# An antibody Fv against a HicA family toxin

Target, a type II toxin-antitoxin system HicA family toxin: MKLPRDIGGEELANLLRKHGYQTTRQTGSHLRLTSSSRGKEHHVTVPKHKALRVGTLNSLLKDIASYLKMERQLLTEELFKK

Starting antibody Fv: VH: QVQLQESGPGLVKPSETLSLTCTVSGGSISTPSFYGGWIRQPPGKGLEWIGSIYNSGSTNYNPSLKSRVTISVDTSKNQFSLKMNSMTAADTAVYYCAREFHTRRRSKSDYGLALVVYWGQGTLVTVSS VL: QSALTQPPSVSGAPGQRVAISCTGSSANVGSGYGVHWYQQLPRTAPKLLIYGDSKRFSGVPDRFSGSQSGTSASLVITGLQPEDEADYFCQSYDDSLKILVFGTGTKVTVL

This is the structural model for those sequences.
């Protein structure tokens, strides 16, 4: 599945709530999301951009997939299917 | 990488209950997206899905086996299990535990996925006197 | 529930193209949950090859491709290699019954 080019940081944060990610800090330009759904905490920093660059989105998804012990390809399917 | 390992007896007498356990390593079954599955393959034959379990304990079973199958989850041991009653020679097969992946189809213009991502090594169960 | 229909065997020489059909019904192959393909090498567990009709799983060579139309699906292997000799199973999902449905399996022989 190709990564979306029109997803923003806040929309990504909303999609990640199902995996226990909640905003635990934000600045004018970034959101810090934290999940403890696997016991140990995991933190990701997500730019607030209206549309995340594909490279940024890919790197974030790789990091999240590693924490969740999911294939990145299948995490993408779960998050971005309409 | 997630790994799955079946454990249980290799020999079961006719009419008795098969009990198998799948131990999951390299990943937690406590995740919201976890589906465990059991699939069997009689020697030299095809694959037959037995059933699936979601981490909440919700199950779905093959209708042809449903009356004698129970699948359960033990999140504290990172395990899920299969019990199959009233075993006969026709139940002799390699039994695989599996990690499944499911996404729901939300409308007729949408599509879903329901597939097996990871398979265990398989364990041969022979039903014989 | 009936298994999906696959040819029992297909064969090809190294470098050639083989195709494996998978036929079901609107309730399973046509259900909108995709057709998925597994490779089973001799004396090993199956492994995921193609999912969602045509998407290659991680590490699968691009000589494997899949398609689906109506109540039928197809797996195509181009540039056939000796290591492709294996059993291949399709799988679909019946959402009304909540069951996974496997095909009858196809042995690919490399000549």
């Amino acid at each position: 599945m190709k990564l979306p080019r029109d997803i923003g940081g806040e929309e990504l944060a909303n999609l990640l709530r199902k995996h226990g990610y909640q905003t635990t800090r934000q600045t004018g330009s970034h959101l810090r999301l934290t999940s403890s759904s696997r016991g140990k905490e995991h933190h990701v920093t997500v730019p607030k951009h209206k549309a995340l660059r594909v490279g940024t989105l890919n790197s974030l998804l790789k990091d999240i997939a590693s924490y969740l012990k999911m294939e990145r390809q299948l995490l993408t399917e779960e998050l971005f299917k309409k | 990488q997630v790994q799955l390992q079946e454990s249980g007896p290799g020999l079961v007498k006719p009419s008795e209950t098969l009990s198998l356990t799948c131990t999951v390593s390299g990943g937690s079954i406590s995740t919201p997206s976890f589906y465990g599955g059991w699939i069997r393959q009689p020697p030299g034959k095809g694959l037959e899905w037995i059933g699936s379990i979601y981490n909440s304990g919700s199950t779905n079973y093959n209708p042809s086996l449903k009356s004698r199958v129970t699948i359960s989850v033990d999140t504290s041991k990172n395990q899920f299990s299969l019990k199959m009653n009233s075993m006969t020679a026709a139940d002799t097969a390699v039994y695989y535990c599996a990690r499944e992946f499911h996404t729901r189809r939300r409308s007729k213009s949408d599509y879903g996925l329901a597939l097996v991502v990871y398979w265990g090594q398989g364990t041969l169960v022979t039903v014989s006197s | 529930q009936s298994a999906l229909t696959q040819p029992p065997s297909v064969s090809g020489a190294p470098g050639q193209r083989v195709a494996i059909s998978c036929t079901g019904s609107s309730a399973n192959v046509g259900s909108g949950y995709g057709v998925h393909w597994y490779q089973q090498l001799p004396r090993t567990a199956p492994k995921l090859l193609i999912y969602g009709d045509s998407k290659r799983f991680s590490g699968v060579p691009d000589r494997f491709s899949g398609s689906q139309s109506g109540t039928s699906a197809s797996l195509v292997i181009t540039g056939l290699q000796p290591e492709d000799e294996a059993d291949y199973f399709c799988q679909s999902y019946d959402d009304s019954l909540k069951i996974l449905v496997f095909g009858t399996g196809t042995k690919v022989t490399v000549l």

The site centred on the target's helical residues Q73, L74, E77 and E78, with R38, E71 and K81 in nearby loops. CDR-H3 reached L74, E77, E78 and K81, while CDR-L2 and light-chain Y51 lay along E71 to E77. Antibody residues are numbered sequentially within each chain and carry the chain's name; all other residues are the target's.

Every structure and effect on binding described here came from a prediction model, not a laboratory test. Each step altered the best design so far, called the incumbent.

## CDR-H1 and CDR-L2

In the first step, heavy-chain G27A and G36Q with light-chain S58D were predicted to be highly favorable for binding. Light-chain S58 had only grazed E71 and Q73, whereas the aspartate hydrogen-bonded to Q73 through its own backbone. Heavy-chain A27 merely brushed K69, and heavy-chain Q36 made no steady contact. Nearby, heavy-chain P32 settled against H19 and heavy-chain S33 packed and hydrogen-bonded with E78, although heavy-chain T31 left R38 and light-chain Y51 left L74. CDR-H1 may have seated better, but no single substitution could be credited. This variant became the incumbent.

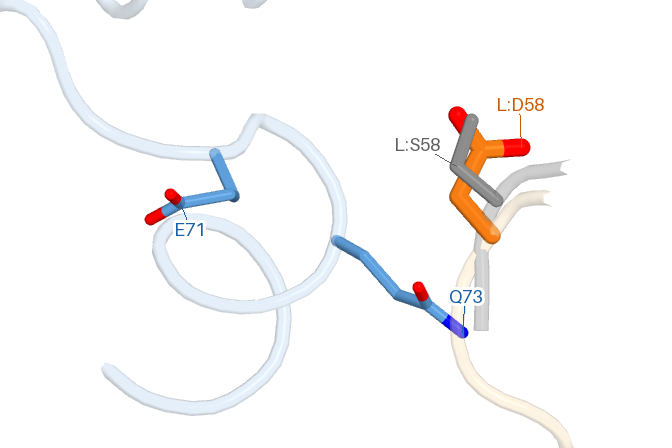
Light-chain S58D beside E71 and Q73, with the old side chain gray, the new one orange and target residues blue. The close-ups each come from a single predicted structure, whose polar contacts are dashed; the text goes by what most predictions agree on, which may be fewer bonds.

Heavy-chain S28D and F34L with light-chain K55F appeared, in the model, to compromise binding severely. Heavy-chain F34 had rested on M70 and L74, which the smaller leucine did not reach. Light-chain F55 touched M1 but could not replace the lysine's salt bridge to E77. Heavy-chain position 28 still only skimmed R38, and heavy-chain S33 lost E78. Giving up both a hydrophobic contact and a charge pair was probably costly.

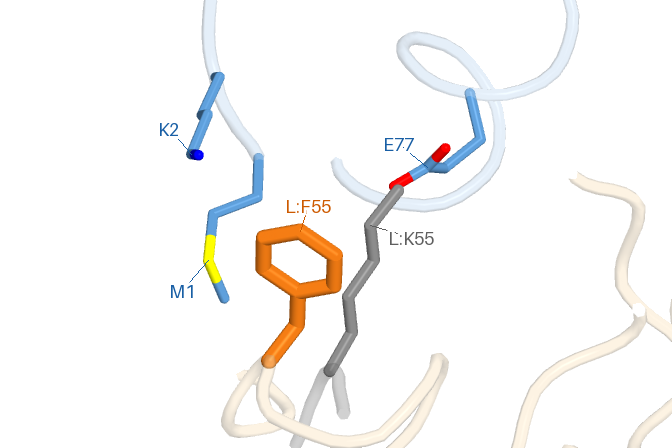
Light-chain K55F with target M1, K2 and E77.

## CDR-H3 and the target helix

With heavy-chain F101Y and Y111D, the predicted strength of binding shrank sharply. The phenylalanine had covered L74, E77 and E78, and the tyrosine had hydrogen-bonded to E77 while lying against K81 and K82. The variant could not be placed reliably, so its contacts were unknown. An aspartate near E77 might have been repelled.

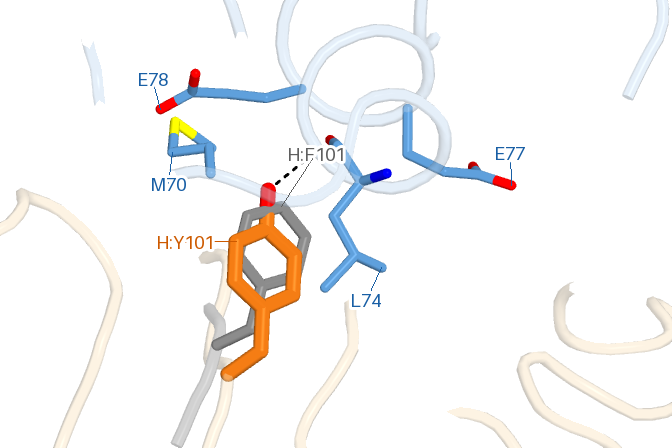
Heavy-chain F101Y with target M70, L74, E77 and E78.

The variant carrying heavy-chain L113G and light-chain D58P looked like a far worse binder than the incumbent in the prediction. Again no trustworthy arrangement emerged. Glycine removed the side chain that had leaned on E77, and proline, which restricts the backbone and lacks an amide hydrogen, may have upset the bond to Q73.

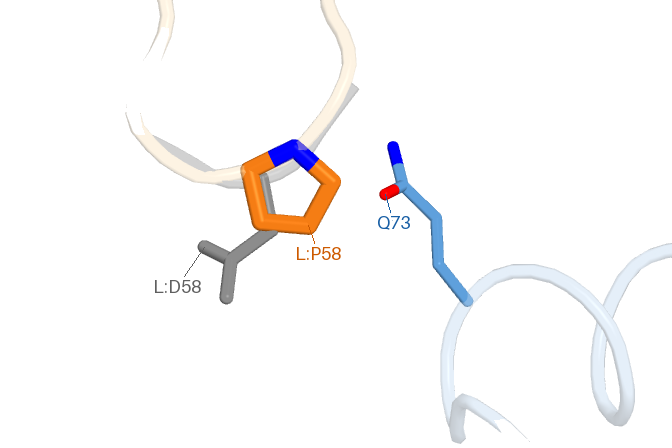
Light-chain D58P near target Q73, with the variant overlaid on the earlier design's pose.

Set against the incumbent, heavy-chain D110I with V117M gave greatly inferior computed binding. The aspartate had paired with K81 and the valine had touched L74, but the new positions could not be modelled with confidence. A hydrophobic residue beside lysine, or a longer one beside L74, could have been responsible.

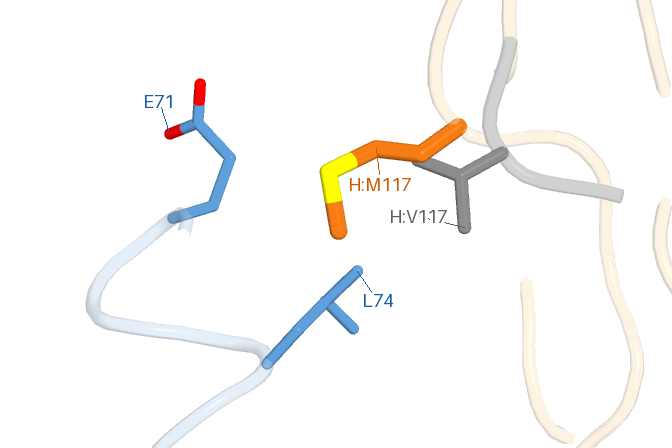
Heavy-chain V117M with target E71 and L74.

Heavy-chain F101W with light-chain R56T was predicted to be very unfavorable for binding. Yet the tryptophan still covered L74, E77 and E78, and the threonine kept the backbone hydrogen bond to Q73. Only the packing of heavy-chain S33 on E78 disappeared, too little to explain so large a decline.

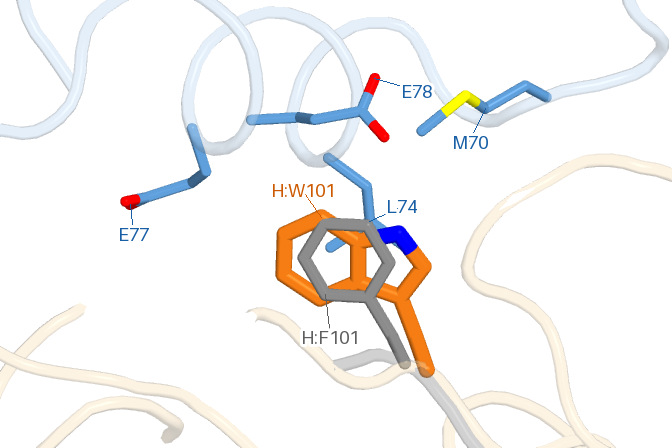
Heavy-chain F101W with target M70, L74, E77 and E78.

## Around E77 and E78

According to the modelling, heavy-chain S33T with light-chain F57Y appeared to weaken binding greatly. The threonine still touched E78 but lacked the serine's hydrogen bond, perhaps because its extra methyl group turned the hydroxyl away. The tyrosine, like the phenylalanine before it, only skirted the target. The missing bond was the clearest change, though not an isolated one.

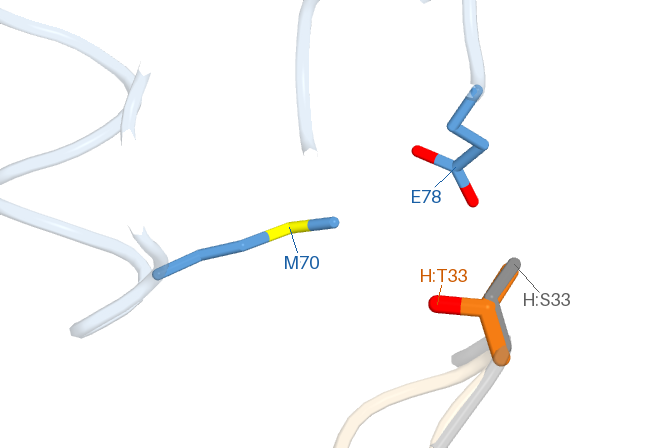
Heavy-chain S33T with target M70 and E78.

For the heavy-chain P32L and L113F variant, the expected strength of binding fell. Heavy-chain L32 added K18 to the proline's contact with H19, and heavy-chain F113 stayed on E77. However, heavy-chain S33 lost both its packing and its hydrogen bond with E78, which suggested that the proline had helped position its neighbour.

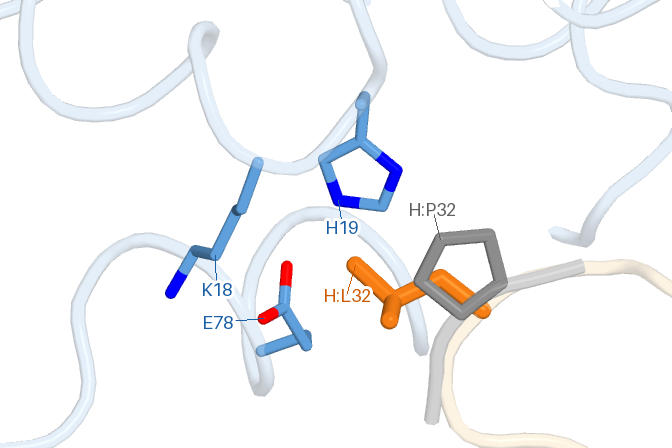
Heavy-chain P32L with target K18, H19 and E78.

Heavy-chain T103R with L113I looked, as modelled, neither better nor worse than the incumbent. The isoleucine preserved the contact with E77. The arginine hydrogen-bonded to the backbone of E77 and kept the threonine's packing on E78, but not on K81. That lysine also lost its bonds to heavy-chain R104 and D110, while escaping the like charge of heavy-chain R106. Gains and losses may have cancelled, and the incumbent stayed.

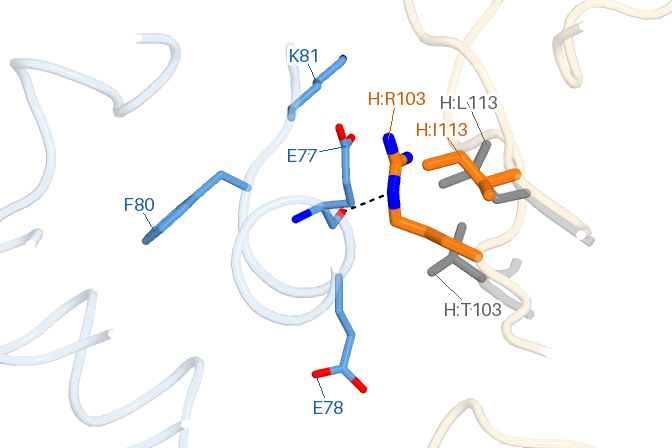
Heavy-chain T103R and L113I with target E77, E78, F80 and K81.

## The flanks of the site

When heavy-chain G26Y with light-chain F57L was compared with the incumbent, its computed binding proved superior. The tyrosine only brushed R38 and K69, and the leucine only Q73. Light-chain D58 gained packing on Q73, while heavy-chain F34 left L74 and light-chain Y51 lost its hydrogen bond to Q73. These small shifts did not clearly account for the gain. Both substitutions were carried forward.

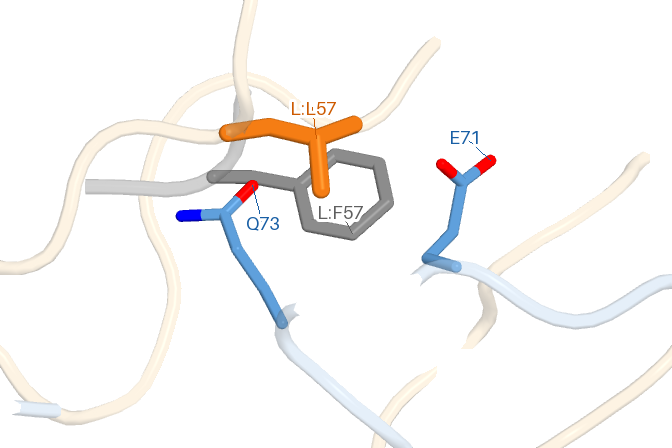
Light-chain F57L with target E71 and Q73.

Heavy-chain V117L with light-chain D58E was predicted to be strongly unfavorable for binding. Each lengthened a side chain by one carbon. The leucine touched E71 as well as L74, while the glutamate kept the backbone bond to Q73 but lost the packing there. Light-chain Y51 regained its bond to Q73. The contacts hardly explained the size of the loss, though both positions may have had little spare room.

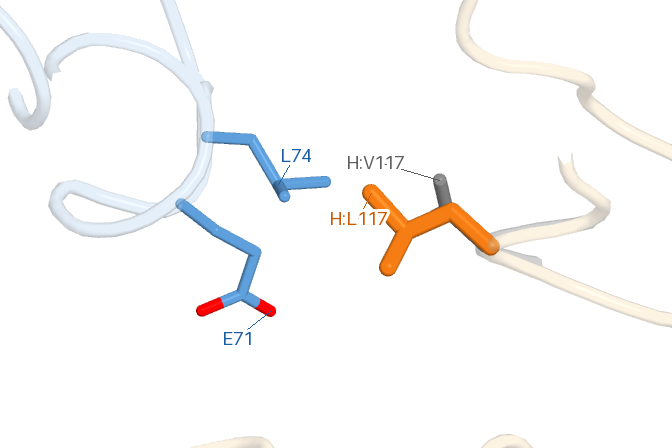
Heavy-chain V117L with target E71 and L74.

In the calculations, heavy-chain T103S with D110S appeared to boost binding. Heavy-chain S103 gave up the threonine's contact with E78 but hydrogen-bonded to K81 while still packing against it. Heavy-chain S110 kept a hydrogen bond to the backbone of K82, losing the packing there and the salt bridge to K81. Small hydroxyl side chains seemed to suit the target's tail even without that charge pair. This variant became the incumbent.

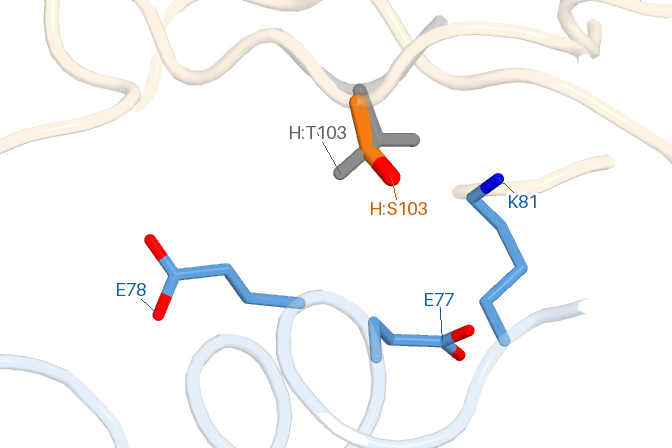
Heavy-chain T103S with target E77, E78 and K81.

With heavy-chain T31S and light-chain L57K, the modelled strength of binding declined. The lysine formed a salt bridge with E71, which the leucine had scarcely touched. The serine, lacking threonine's methyl group, lost contact with M70. A charge pair at the edge, where water competes, may have been worth less than that packing.

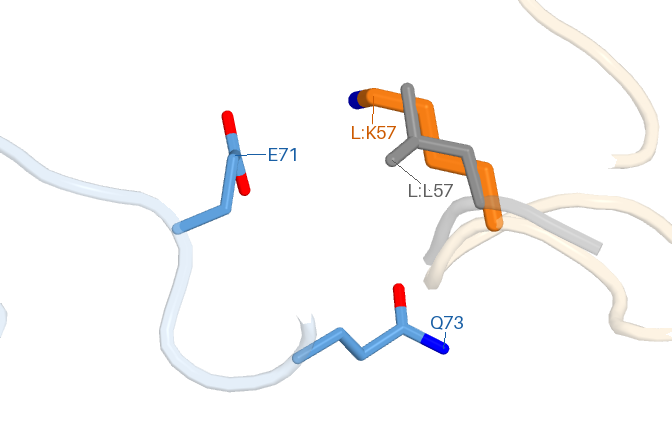
Light-chain L57K with target E71 and Q73.

The heavy-chain A27V, T31D and P32R variant was predicted to bind about as well as the incumbent. The valine packed against K69, the aspartate traded M70 for a salt bridge with R38, and the arginine lay against K18 instead of H19. Heavy-chain F101 picked up M70, possibly compensating, while heavy-chain Y118 lost its hydrogen bond to E71. The incumbent was retained.

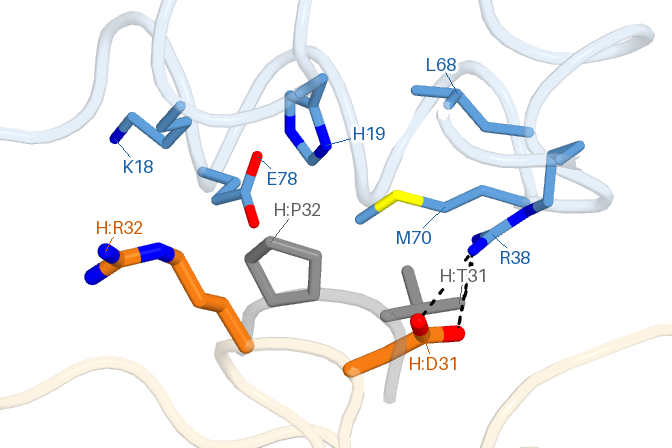
Heavy-chain P32R and T31D with target K18, H19, R38, L68, M70 and E78.

## Aromatic residues along the helix

Measured against the incumbent by prediction alone, heavy-chain F101Y with Y118N bound far less well. The new tyrosine stayed on L74 and E78 and added a hydrogen bond to the backbone of E78, but the short asparagine no longer reached E71. Heavy-chain S33 lost its packing on E78, and heavy-chain S103 its bond to K81. Since the E71 bond had vanished in the preceding step without a net cost, crowding by the larger ring was also a plausible cause.

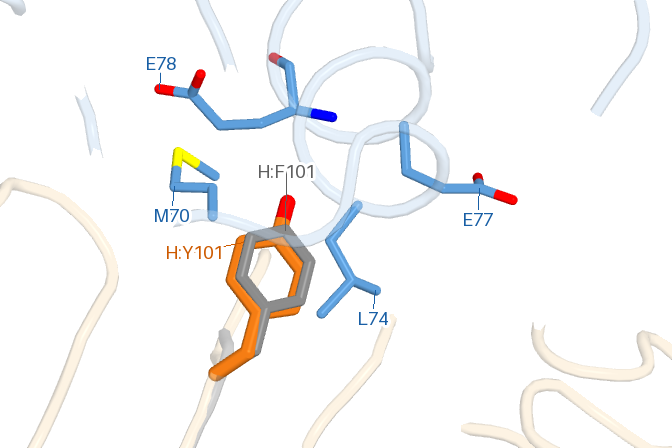
Heavy-chain F101Y with target M70, L74, E77 and E78.

Light-chain Y51F with D58G was computed to be very unfavorable for binding. The phenylalanine still lay across Q73, L74 and E77 but had no hydroxyl to offer E77. The glycine kept the backbone bond to Q73 and lost the packing. Either loss could have mattered, and added packing of light-chain K55 on E77 evidently did not compensate.

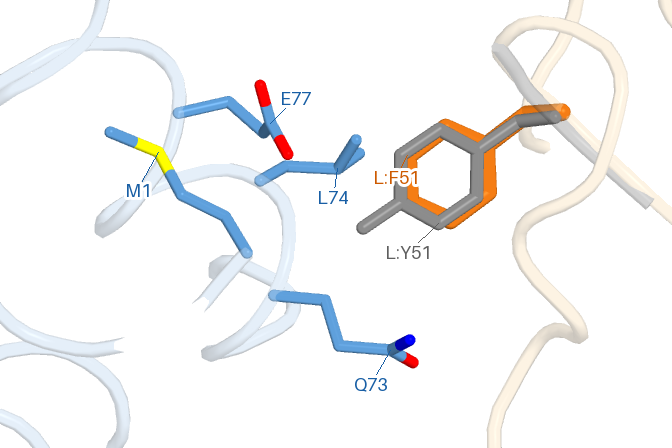
Light-chain Y51F with target M1, Q73, L74 and E77.

## The assembled interface

The best design arose in the twelfth step and carried heavy-chain G26Y, G27A, G36Q, T103S and D110S with light-chain F57L and S58D. It was predicted to bind far better than the starting Fv, with a confidently modelled interface.

Final Fv: VH: QVQLQESGPGLVKPSETLSLTCTVSYASISTPSFYQGWIRQPPGKGLEWIGSIYNSGSTNYNPSLKSRVTISVDTSKNQFSLKMNSMTAADTAVYYCAREFHSRRRSKSSYGLALVVYWGQGTLVTVSS VL: QSALTQPPSVSGAPGQRVAISCTGSSANVGSGYGVHWYQQLPRTAPKLLIYGDSKRLDGVPDRFSGSQSGTSASLVITGLQPEDEADYFCQSYDDSLKILVFGTGTKVTVL

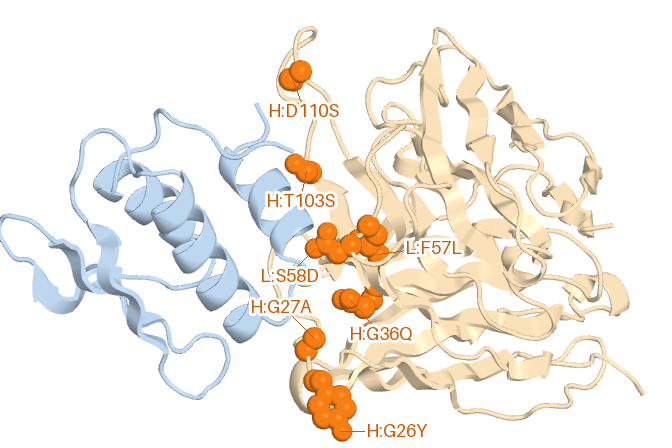
The final complex, with the target pale blue, the binder pale orange and side chains that differ from the start as orange spheres.

The predictions favored a close hydrophobic fit over L74, from heavy-chain F101 and V117 and light-chain Y51, with heavy-chain T31 and F34 covering M70. The target's glutamates were best met by hydrogen-bond donors and positive charge: light-chain Y51 and K55 and heavy-chain Y111 at E77, heavy-chain S33 at E78, and heavy-chain Y118 at E71. A hydrophobic residue at heavy-chain 113, leucine or isoleucine, also rested on E77. Q73 was held by the backbone of light-chain R56 and D58, and K81 and K82 were suited by serines at heavy-chain 103 and 110.

The predictions disfavored variants that enlarged heavy-chain F101 or V117, replaced light-chain D58, removed donors to E77, or loosened heavy-chain S33 from E78. New salt bridges at the rim brought no net gain. Because substitutions always came in groups, these preferences remained inferences, but they pointed to keeping a snug centre and its hydrogen bonds intact while adjusting the edges.